# Changing a minibinder against a C-methyltransferase domain-containing protein

The target is a C-methyltransferase domain-containing protein from *Parablautia intestinalis*.

Target sequence: MTIIGLILFYNKEKTFYKKSIERKSLRMEKFWSYFSVLDRWLKLKENNQKLDKCLKDLGYERVAVYGLGKLGEHLIAELENSQVKVICGIDQNINKGLGDIVTFCVGDKLPDIDVVIVTPVHDFYEIRDKLKAYVKCDIISLDEIVLRSELMKGLK

Starting binder sequence: DDEIEELKEEYLKKMENMNDEEAIDFLIEKLRKFYEANRDNFIPRFQAILVILRLAKEYKKRQKKKEEKQ

A model of the two together, with the target as the first chain:
Amino acid sequence: MTIIGLILFYNKEKTFYKKSIERKSLRMEKFWSYFSVLDRWLKLKENNQKLDKCLKDLGYERVAVYGLGKLGEHLIAELENSQVKVICGIDQNINKGLGDIVTFCVGDKLPDIDVVIVTPVHDFYEIRDKLKAYVKCDIISLDEIVLRSELMKGLK
Amino acid sequence: DDEIEELKEEYLKKMENMNDEEAIDFLIEKLRKFYEANRDNFIPRFQAILVILRLAKEYKKRQKKKEEKQ
Repeated sequence: MTIIGLILFYNKEKTFYKKSIERKSLRMEKFWSYFSVLDRWLKLKENNQKLDKCLKDLGYERVAVYGLGKLGEHLIAELENSQVKVICGIDQNINKGLGDIVTFCVGDKLPDIDVVIVTPVHDFYEIRDKLKAYVKCDIISLDEIVLRSELMKGLK
Repeated sequence: DDEIEELKEEYLKKMENMNDEEAIDFLIEKLRKFYEANRDNFIPRFQAILVILRLAKEYKKRQKKKEEKQ
């Protein structure tokens, strides 16, 4: 029914876009993913809607941030002084460090956390699959948090 | 395009009696299943997200009409 409908819609789009997109750069897909997430997140901020409310409603109070690039930096800054505490970062480059956030590599034993938020949204599934071997908590994508916040705003 | 409209209507009918929290969970779950089934493809995530946001707008429009008939 609904899953079959989405698969049929996707397969129809897949045939056209796969042939075209395979000739285009994966680098372009990454930039469009970042632009989309930032644009939608900026609109939430313009309306005084922060992601901490969404995270709290999901029951997440203690979070780890995977990926300490620009999106990770902005997420940590937004959650500062909120009810959601960023307990640690996770990154492949442990020397990246953002302020006072303790940073771990994949495979390290983490403190107790409720969720890992993955900020490289274009690579979410590869990152989730690697993390699943080492963490027991939920693993979600930053763009899903932004989407859920948008849905919460749009339905009120 | 008739297939797409039937799919949209099917989702909206399922959501018809959901409260807002249930509708959000339904849409997020559909997005998750779509991505999992198609994780090896280059279809931009933002396009699927825009479809979800459009469905949410129509859901809200229909819920407001139900409230006005009371």

Every structure and every shift in binding described here comes from prediction, not measurement.

## E21R

How does E21R alter the way the binder recognises the target? Predicted recognition improves, and this variant replaces the starting design as the incumbent.

On binder helix 2, E21 has no lasting partner in the target. Arginine reaches the backbone of target D57 and forms a hydrogen bond, which may outweigh the cost of sitting near the target's similarly charged R148.

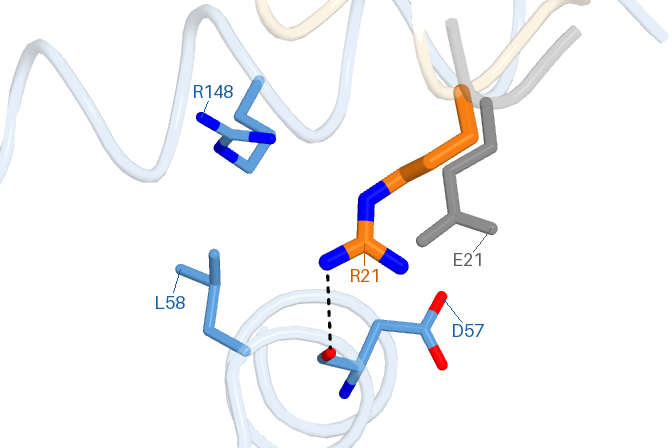
E21R is shown with the old side chain in gray, the new one in orange and target D57, L58 and R148 in blue. The close-ups each come from a single predicted structure, whose polar contacts are dashed; the description keeps to bonds found in a majority of the models.

## F34M, F46V and R54G

True or false: F34M, F46V and R54G would boost affinity for the target. False; predicted affinity goes down, and the incumbent stays.

Binder F34 rests against target I4, G5 and L8, whereas methionine meets I7. Valine at binder position 46 trades target W32 for S36, and the binder settles differently. Position 54 is off the interface either way, though glycine can destabilise a helix. Any of the three changes could contribute.

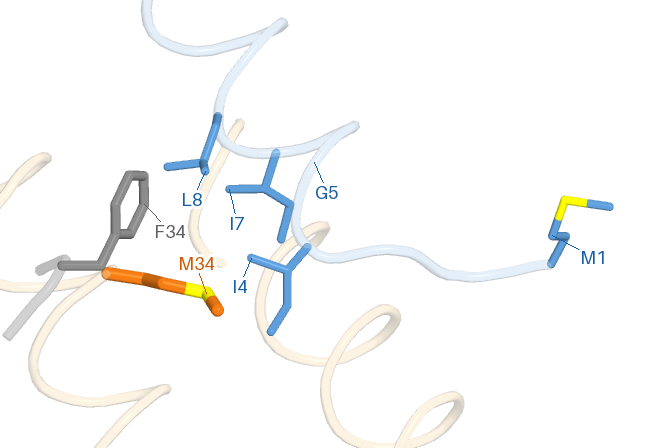
F34M is shown with target I4, G5, I7 and L8.

## R32T, F42H and F46Y

The variant with R32T, F42H and F46Y is a better binder than the incumbent: agree or disagree? Disagree; it is predicted to bind worse and is dropped.

Threonine cannot replace the salt bridge from binder R32 to target E144. On helix 3, the binder's H42 keeps target L26 but loses E29, and its Y46 meets target S36 in place of W32. The missing salt bridge is a plausible cost, though this variant does not isolate it.

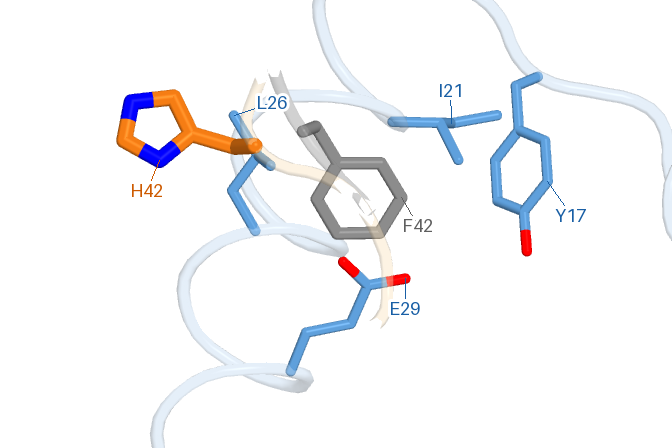
F42H appears beside target Y17, I21, L26 and E29.

## L53R

Does L53R weaken or strengthen the association with the target? It is predicted to do neither, so L53 stays.

Like leucine, the arginine on helix 3 lies against target L147, and it adds a salt bridge to target E150. Meanwhile binder F46 loses target W32, and binder I52 loses target L147. The gain and the losses may cancel.

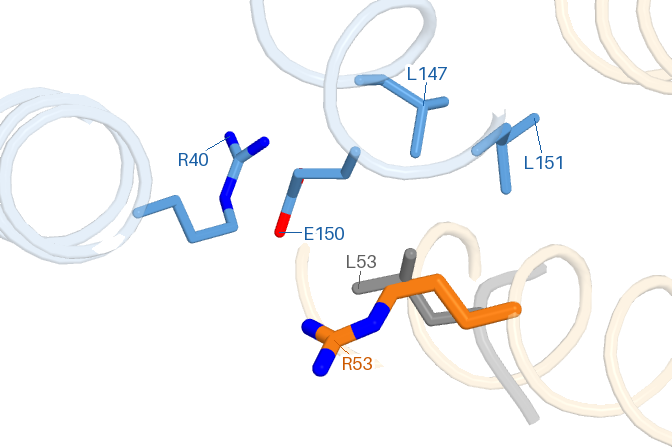
L53R is drawn among target R40, L147, E150 and L151.

## E36Q, F42A and I52L

Would you expect E36Q, F42A and I52L to help the binder engage the target? No, they are predicted to hinder engagement greatly, and none is kept.

Neutral glutamine gives up the salt bridge from binder E36 to target R128. Alanine at binder position 42 keeps target E29 but no longer reaches L26, and binder L52 only grazes target L147 and L151, where isoleucine fits closely. Losing charge pairing and hydrophobic packing together may explain the size of the drop.

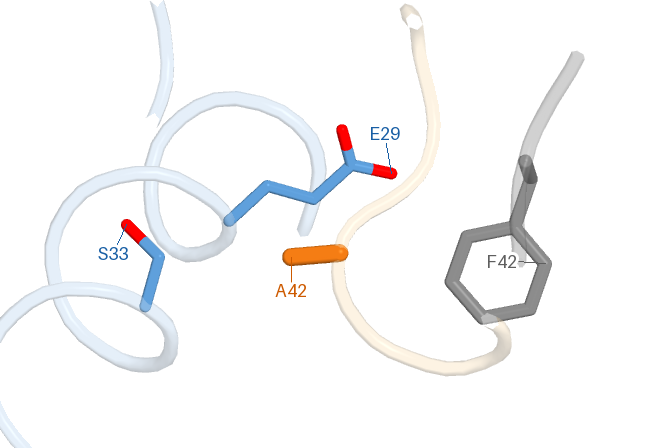
F42A is shown with target E29 and S33, with the old binder laid onto the new pose.

## D25Y, E36D and K60V

If you introduce D25Y, E36D and K60V, does binding go down? Yes, predicted binding drops sharply, and the incumbent stands.

Tyrosine removes the salt bridge from binder D25 to target R148. Binder D36 keeps its charge but seems too short to pair with target R128. Valine still touches target L155, but loses the hydrogen bonds that binder K60 donates to the backbone of target G154 and K156. Binder R21 also lets go of target D57, and new contacts elsewhere apparently fail to compensate.

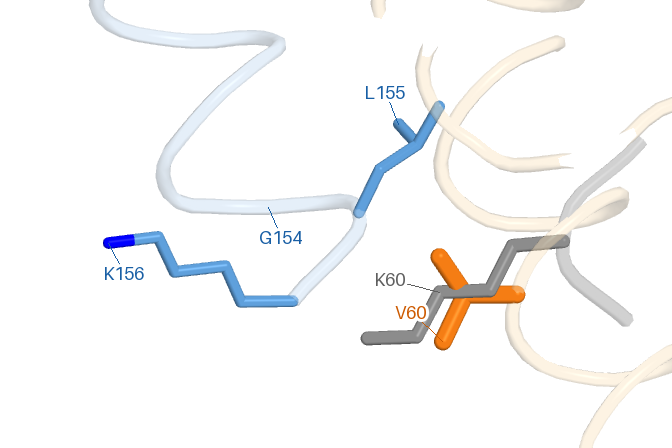
K60V appears with target G154, L155 and K156.

## I24L

How does I24L alter recognition of the target? Predicted recognition worsens greatly, so the incumbent keeps I24.

On helix 2, isoleucine nestles among target R148, L151, M152 and L155. Leucine retains all but R148, while binder R21 loses its hydrogen bond to target D57 and binder I28 loses target E144. Moving a branch of the side chain may disturb how this helix sits with its present neighbours, although the contacts only partly explain so large an effect.

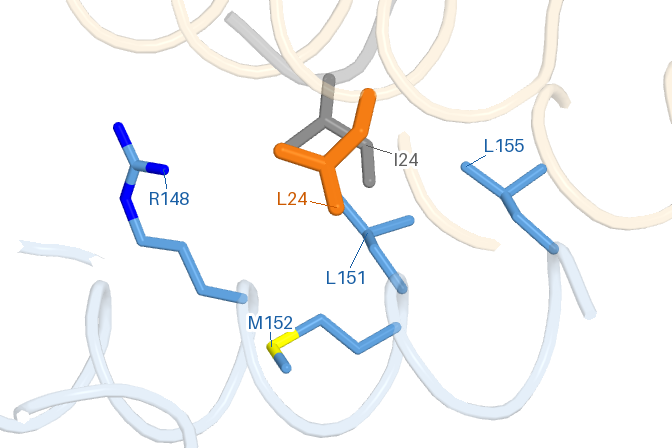
I24L is drawn among target R148, L151, M152 and L155.

## R32S

True or false: R32S would raise the binder's affinity. False; computed affinity falls, and R32 stays.

Serine only brushes target Y125 and E144, so the salt bridge to E144 disappears. The binder also repositions, and its I24 loses target R148. Together with the variant containing R32T, this suggests that pairing with target E144 is worth more than relief from the nearby positive charge of target R148.

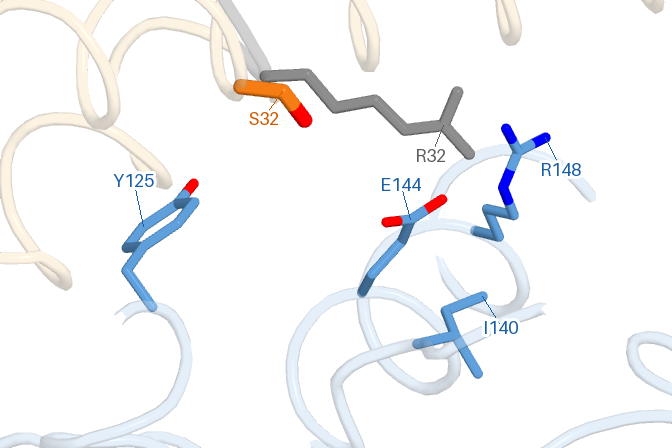
R32S is shown with target Y125, E144 and R148.

## F34N

The F34N variant binds better than the incumbent: agree or disagree? Disagree; it is modelled to bind worse and is set aside.

The small, polar asparagine loses the ring's contacts with I4, G5 and L8 at the start of the target chain, and the binder moves. Since it also moves in the variant containing F34M, the ring may help to set its orientation.

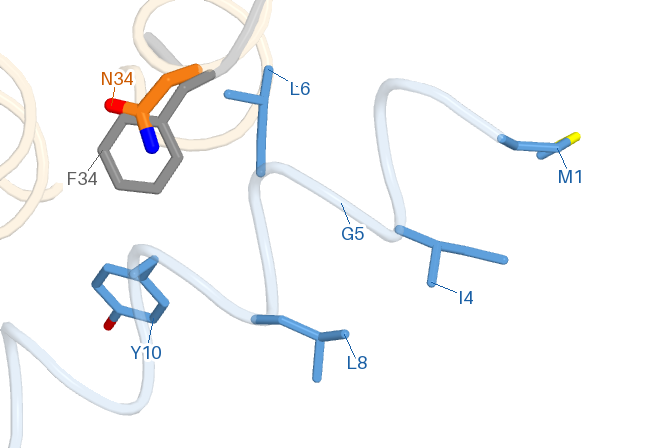
F34N appears near target I4, G5 and L8.

## A23I, K33L and R54Q

Do A23I, K33L and R54Q weaken or strengthen the association? Neither, according to the prediction, and the incumbent remains.

The larger isoleucine reaches target L155, and binder L27 picks up target L151, but binder R21 loses its hydrogen bond to target D57. This may be an even trade. Binder positions 33 and 54 have no consistent target partner before or after.

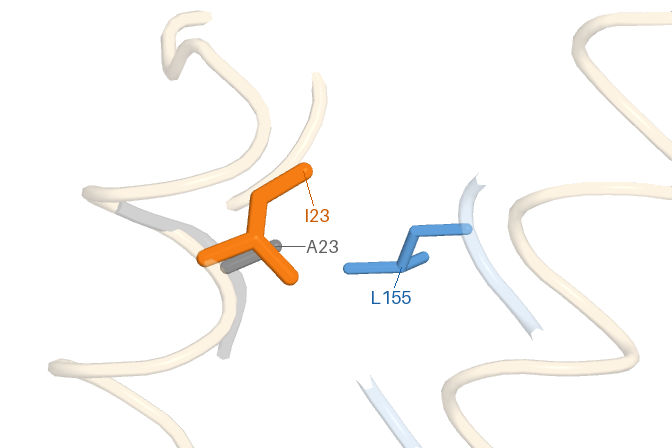
A23I is shown beside target L155.

## K33F, I49M and A56Y

Would you expect K33F, I49M and A56Y to help engagement? No, they are expected to hinder it, and the variant is discarded.

Binder position 33 stays off the interface, and M49 touches target R40 and L147 as isoleucine does. Binder Y56 gains target L151, but the binder's Y35, I52 and Y59 lose target Y125, L147 and L155, respectively. The added bulk may push neighbours out of place, though no single change can be blamed.

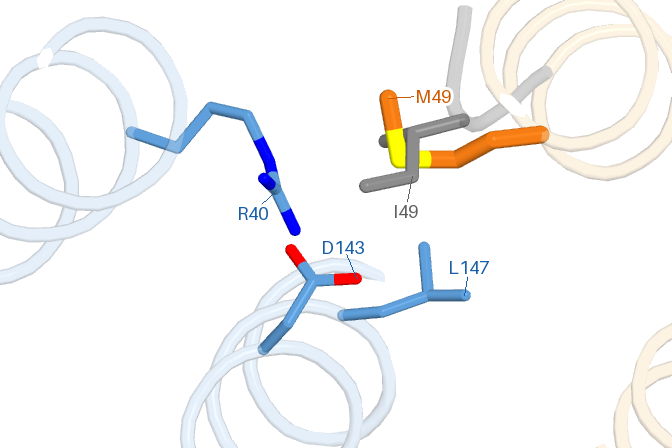
I49M is drawn with target R40, D143 and L147.

## I28M, L31W and Y35M

If you introduce I28M, L31W and Y35M, does binding go down? No, predicted binding rises greatly, and this variant becomes the incumbent.

All three changes lie on helix 2. Binder M28 keeps isoleucine's contacts with target E144, L147, R148 and L151. Where binder L31 hardly reaches the target, tryptophan lies against its E144 and L147. Binder M35 largely releases target Y125, which binder E36 now touches as the binder adjusts its position. The large ring plausibly fills underused space, but its effect is not tested alone.

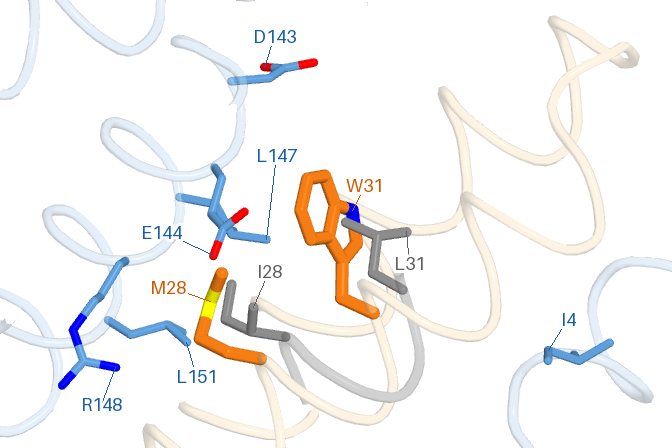
I28M and L31W appear with target D143, E144, L147, R148 and L151.

## D20E, I24L and I49T

How do D20E, I24L and I49T alter recognition? Predicted recognition improves, and all three pass into the new incumbent.

The longer binder E20 touches target K156 as well as L155, while binder T49 draws back from target R40. Binder A23 and A56 gain target L155, although binder D25 loses its salt bridge to target R148 and binder K60 its hydrogen bond to target G154.

This time binder L24 keeps target R148 along with L151, M152 and L155. A change that is costly alone can belong to an improved variant, perhaps because its neighbours now differ.

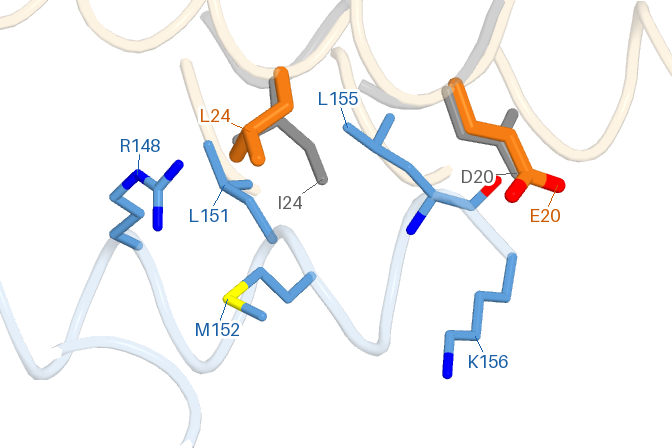
I24L and D20E are shown with target R148, L151, M152, L155 and K156.

## N38H

True or false: N38H would boost affinity. False; predicted affinity stays level, and N38 is retained.

At this position near the end of binder helix 2, neither asparagine nor histidine engages the target, which probably explains the lack of effect.

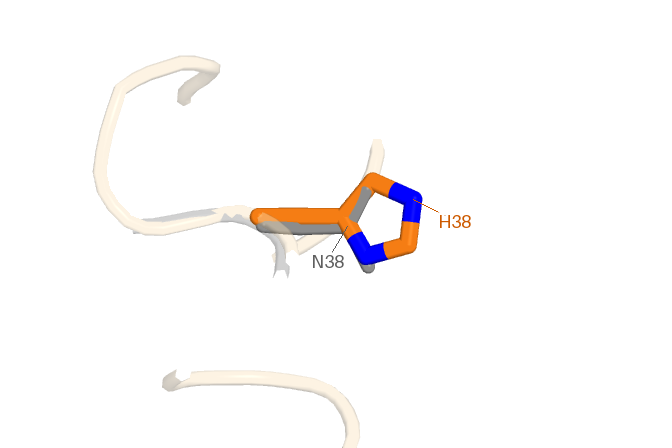
N38H is shown with no target residue close enough to draw.

## R21W, A23T and M28R

The variant with R21W, A23T and M28R outperforms the incumbent: agree or disagree? Disagree; it is predicted to bind far worse and is dropped.

Tryptophan removes the salt bridge that binder R21 now makes with target D57, while binder T23 keeps target L155. Binder R28 forms a salt bridge with target E144, but gives up the target's L147 and L151 and sits close to its positive R148. Placing a charge at this hydrophobic site is a likely cost, though the changes are not separated.

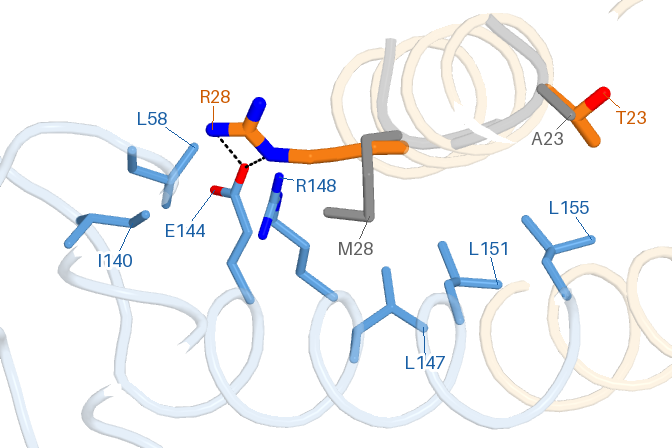
M28R and A23T are drawn with target E144, L147, R148, L151 and L155.

## R21D, F46R and I52M

Do R21D, F46R and I52M weaken or strengthen the association? The computed association is about the same, so the incumbent stays.

Binder D21 loses both the attraction to target D57 and the repulsion from target R148, which may balance. Binder R46 keeps target W32 but not S36, and binder M52 only skims target L147 and L151. These positions appear more tolerant than their contacts suggest.

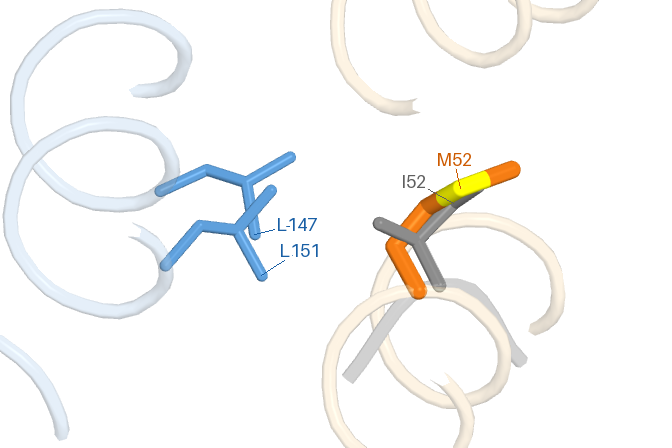
I52M appears beside target L147 and L151.

## Y59W

Would you expect Y59W to help the binder engage the target? No, modelled engagement seems unaffected, and Y59 stays.

Either ring on helix 3 leans against target L155, and the larger one finds no additional partner.

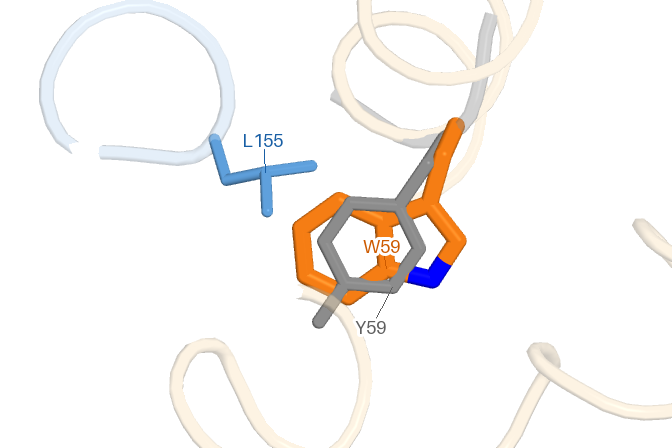
Y59W is shown next to target L155.

## L27Y, E36L and K60Q

If you introduce L27Y, E36L and K60Q, does binding go down? Yes, predicted binding drops, and the incumbent holds.

Binder Y27 keeps target L151. Binder L36 touches target Y125 and hydrogen-bonds to it through the backbone, but cannot pair with target R128. Binder Q60 loses lysine's hold on target K156, and binder M28 loses target L151. The missing polar links echo earlier variants and may account for part of the decline.

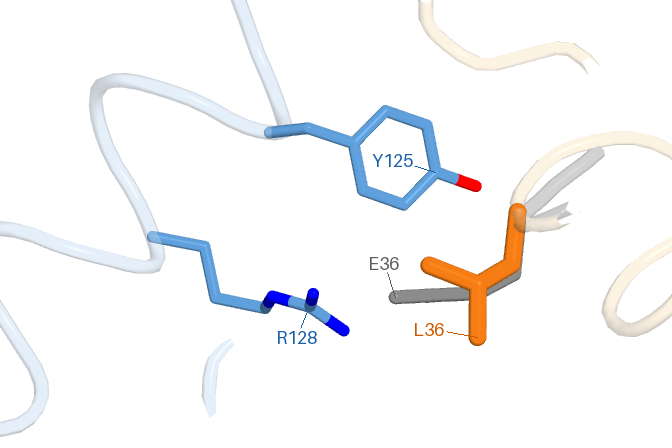
E36L is drawn with target Y125 and R128.

## What this target wants from a binder

The best design carries D20E, E21R, I24L, I28M, L31W, Y35M and I49T, and is predicted to bind far better than the start.

Final binder sequence: DDEIEELKEEYLKKMENMNEREALDFLMEKWRKFMEANRDNFIPRFQATLVILRLAKEYKKRQKKKEEKQ

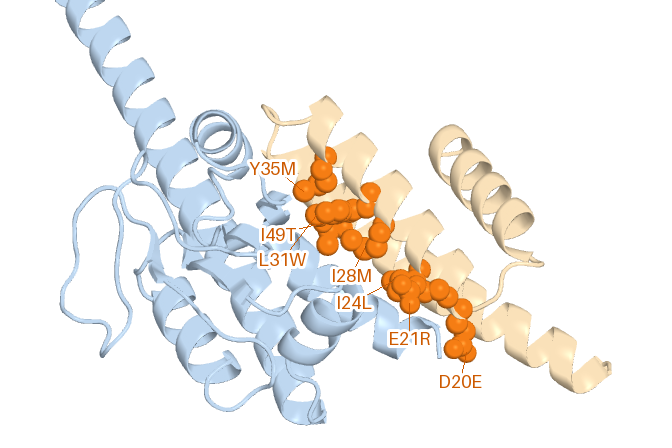
The final complex is shown with the target in pale blue, the binder in pale orange and side chains that differ from the start as orange spheres.

The predictions favor a hydrophobic face against target L147, L151, M152 and L155. Binder L24, L27, M28 and W31 supply it from helix 2, supported by I52, L53, A56 and Y59 on helix 3. The large gain comes with M28, W31 and M35 together, and the fit at position 24 seems to depend on its surroundings.

Around this face, they favor long, charged side chains: binder R32 for target E144, binder E36 for target R128 and binder K60 for the backbone of target K156. Of these, only R32 is tested alone. Binder R21 helps at first but later appears replaceable. Phenylalanine is favored at binder position 34, although it is not a regular contact in the final complex, and more tentatively at 42.

The predictions argue against shortening or neutralising binder residues 32, 36 and 60, and probably against a charge at 28. They show no gain from added bulk at 59, or from the changes tried at positions that do not reach the target.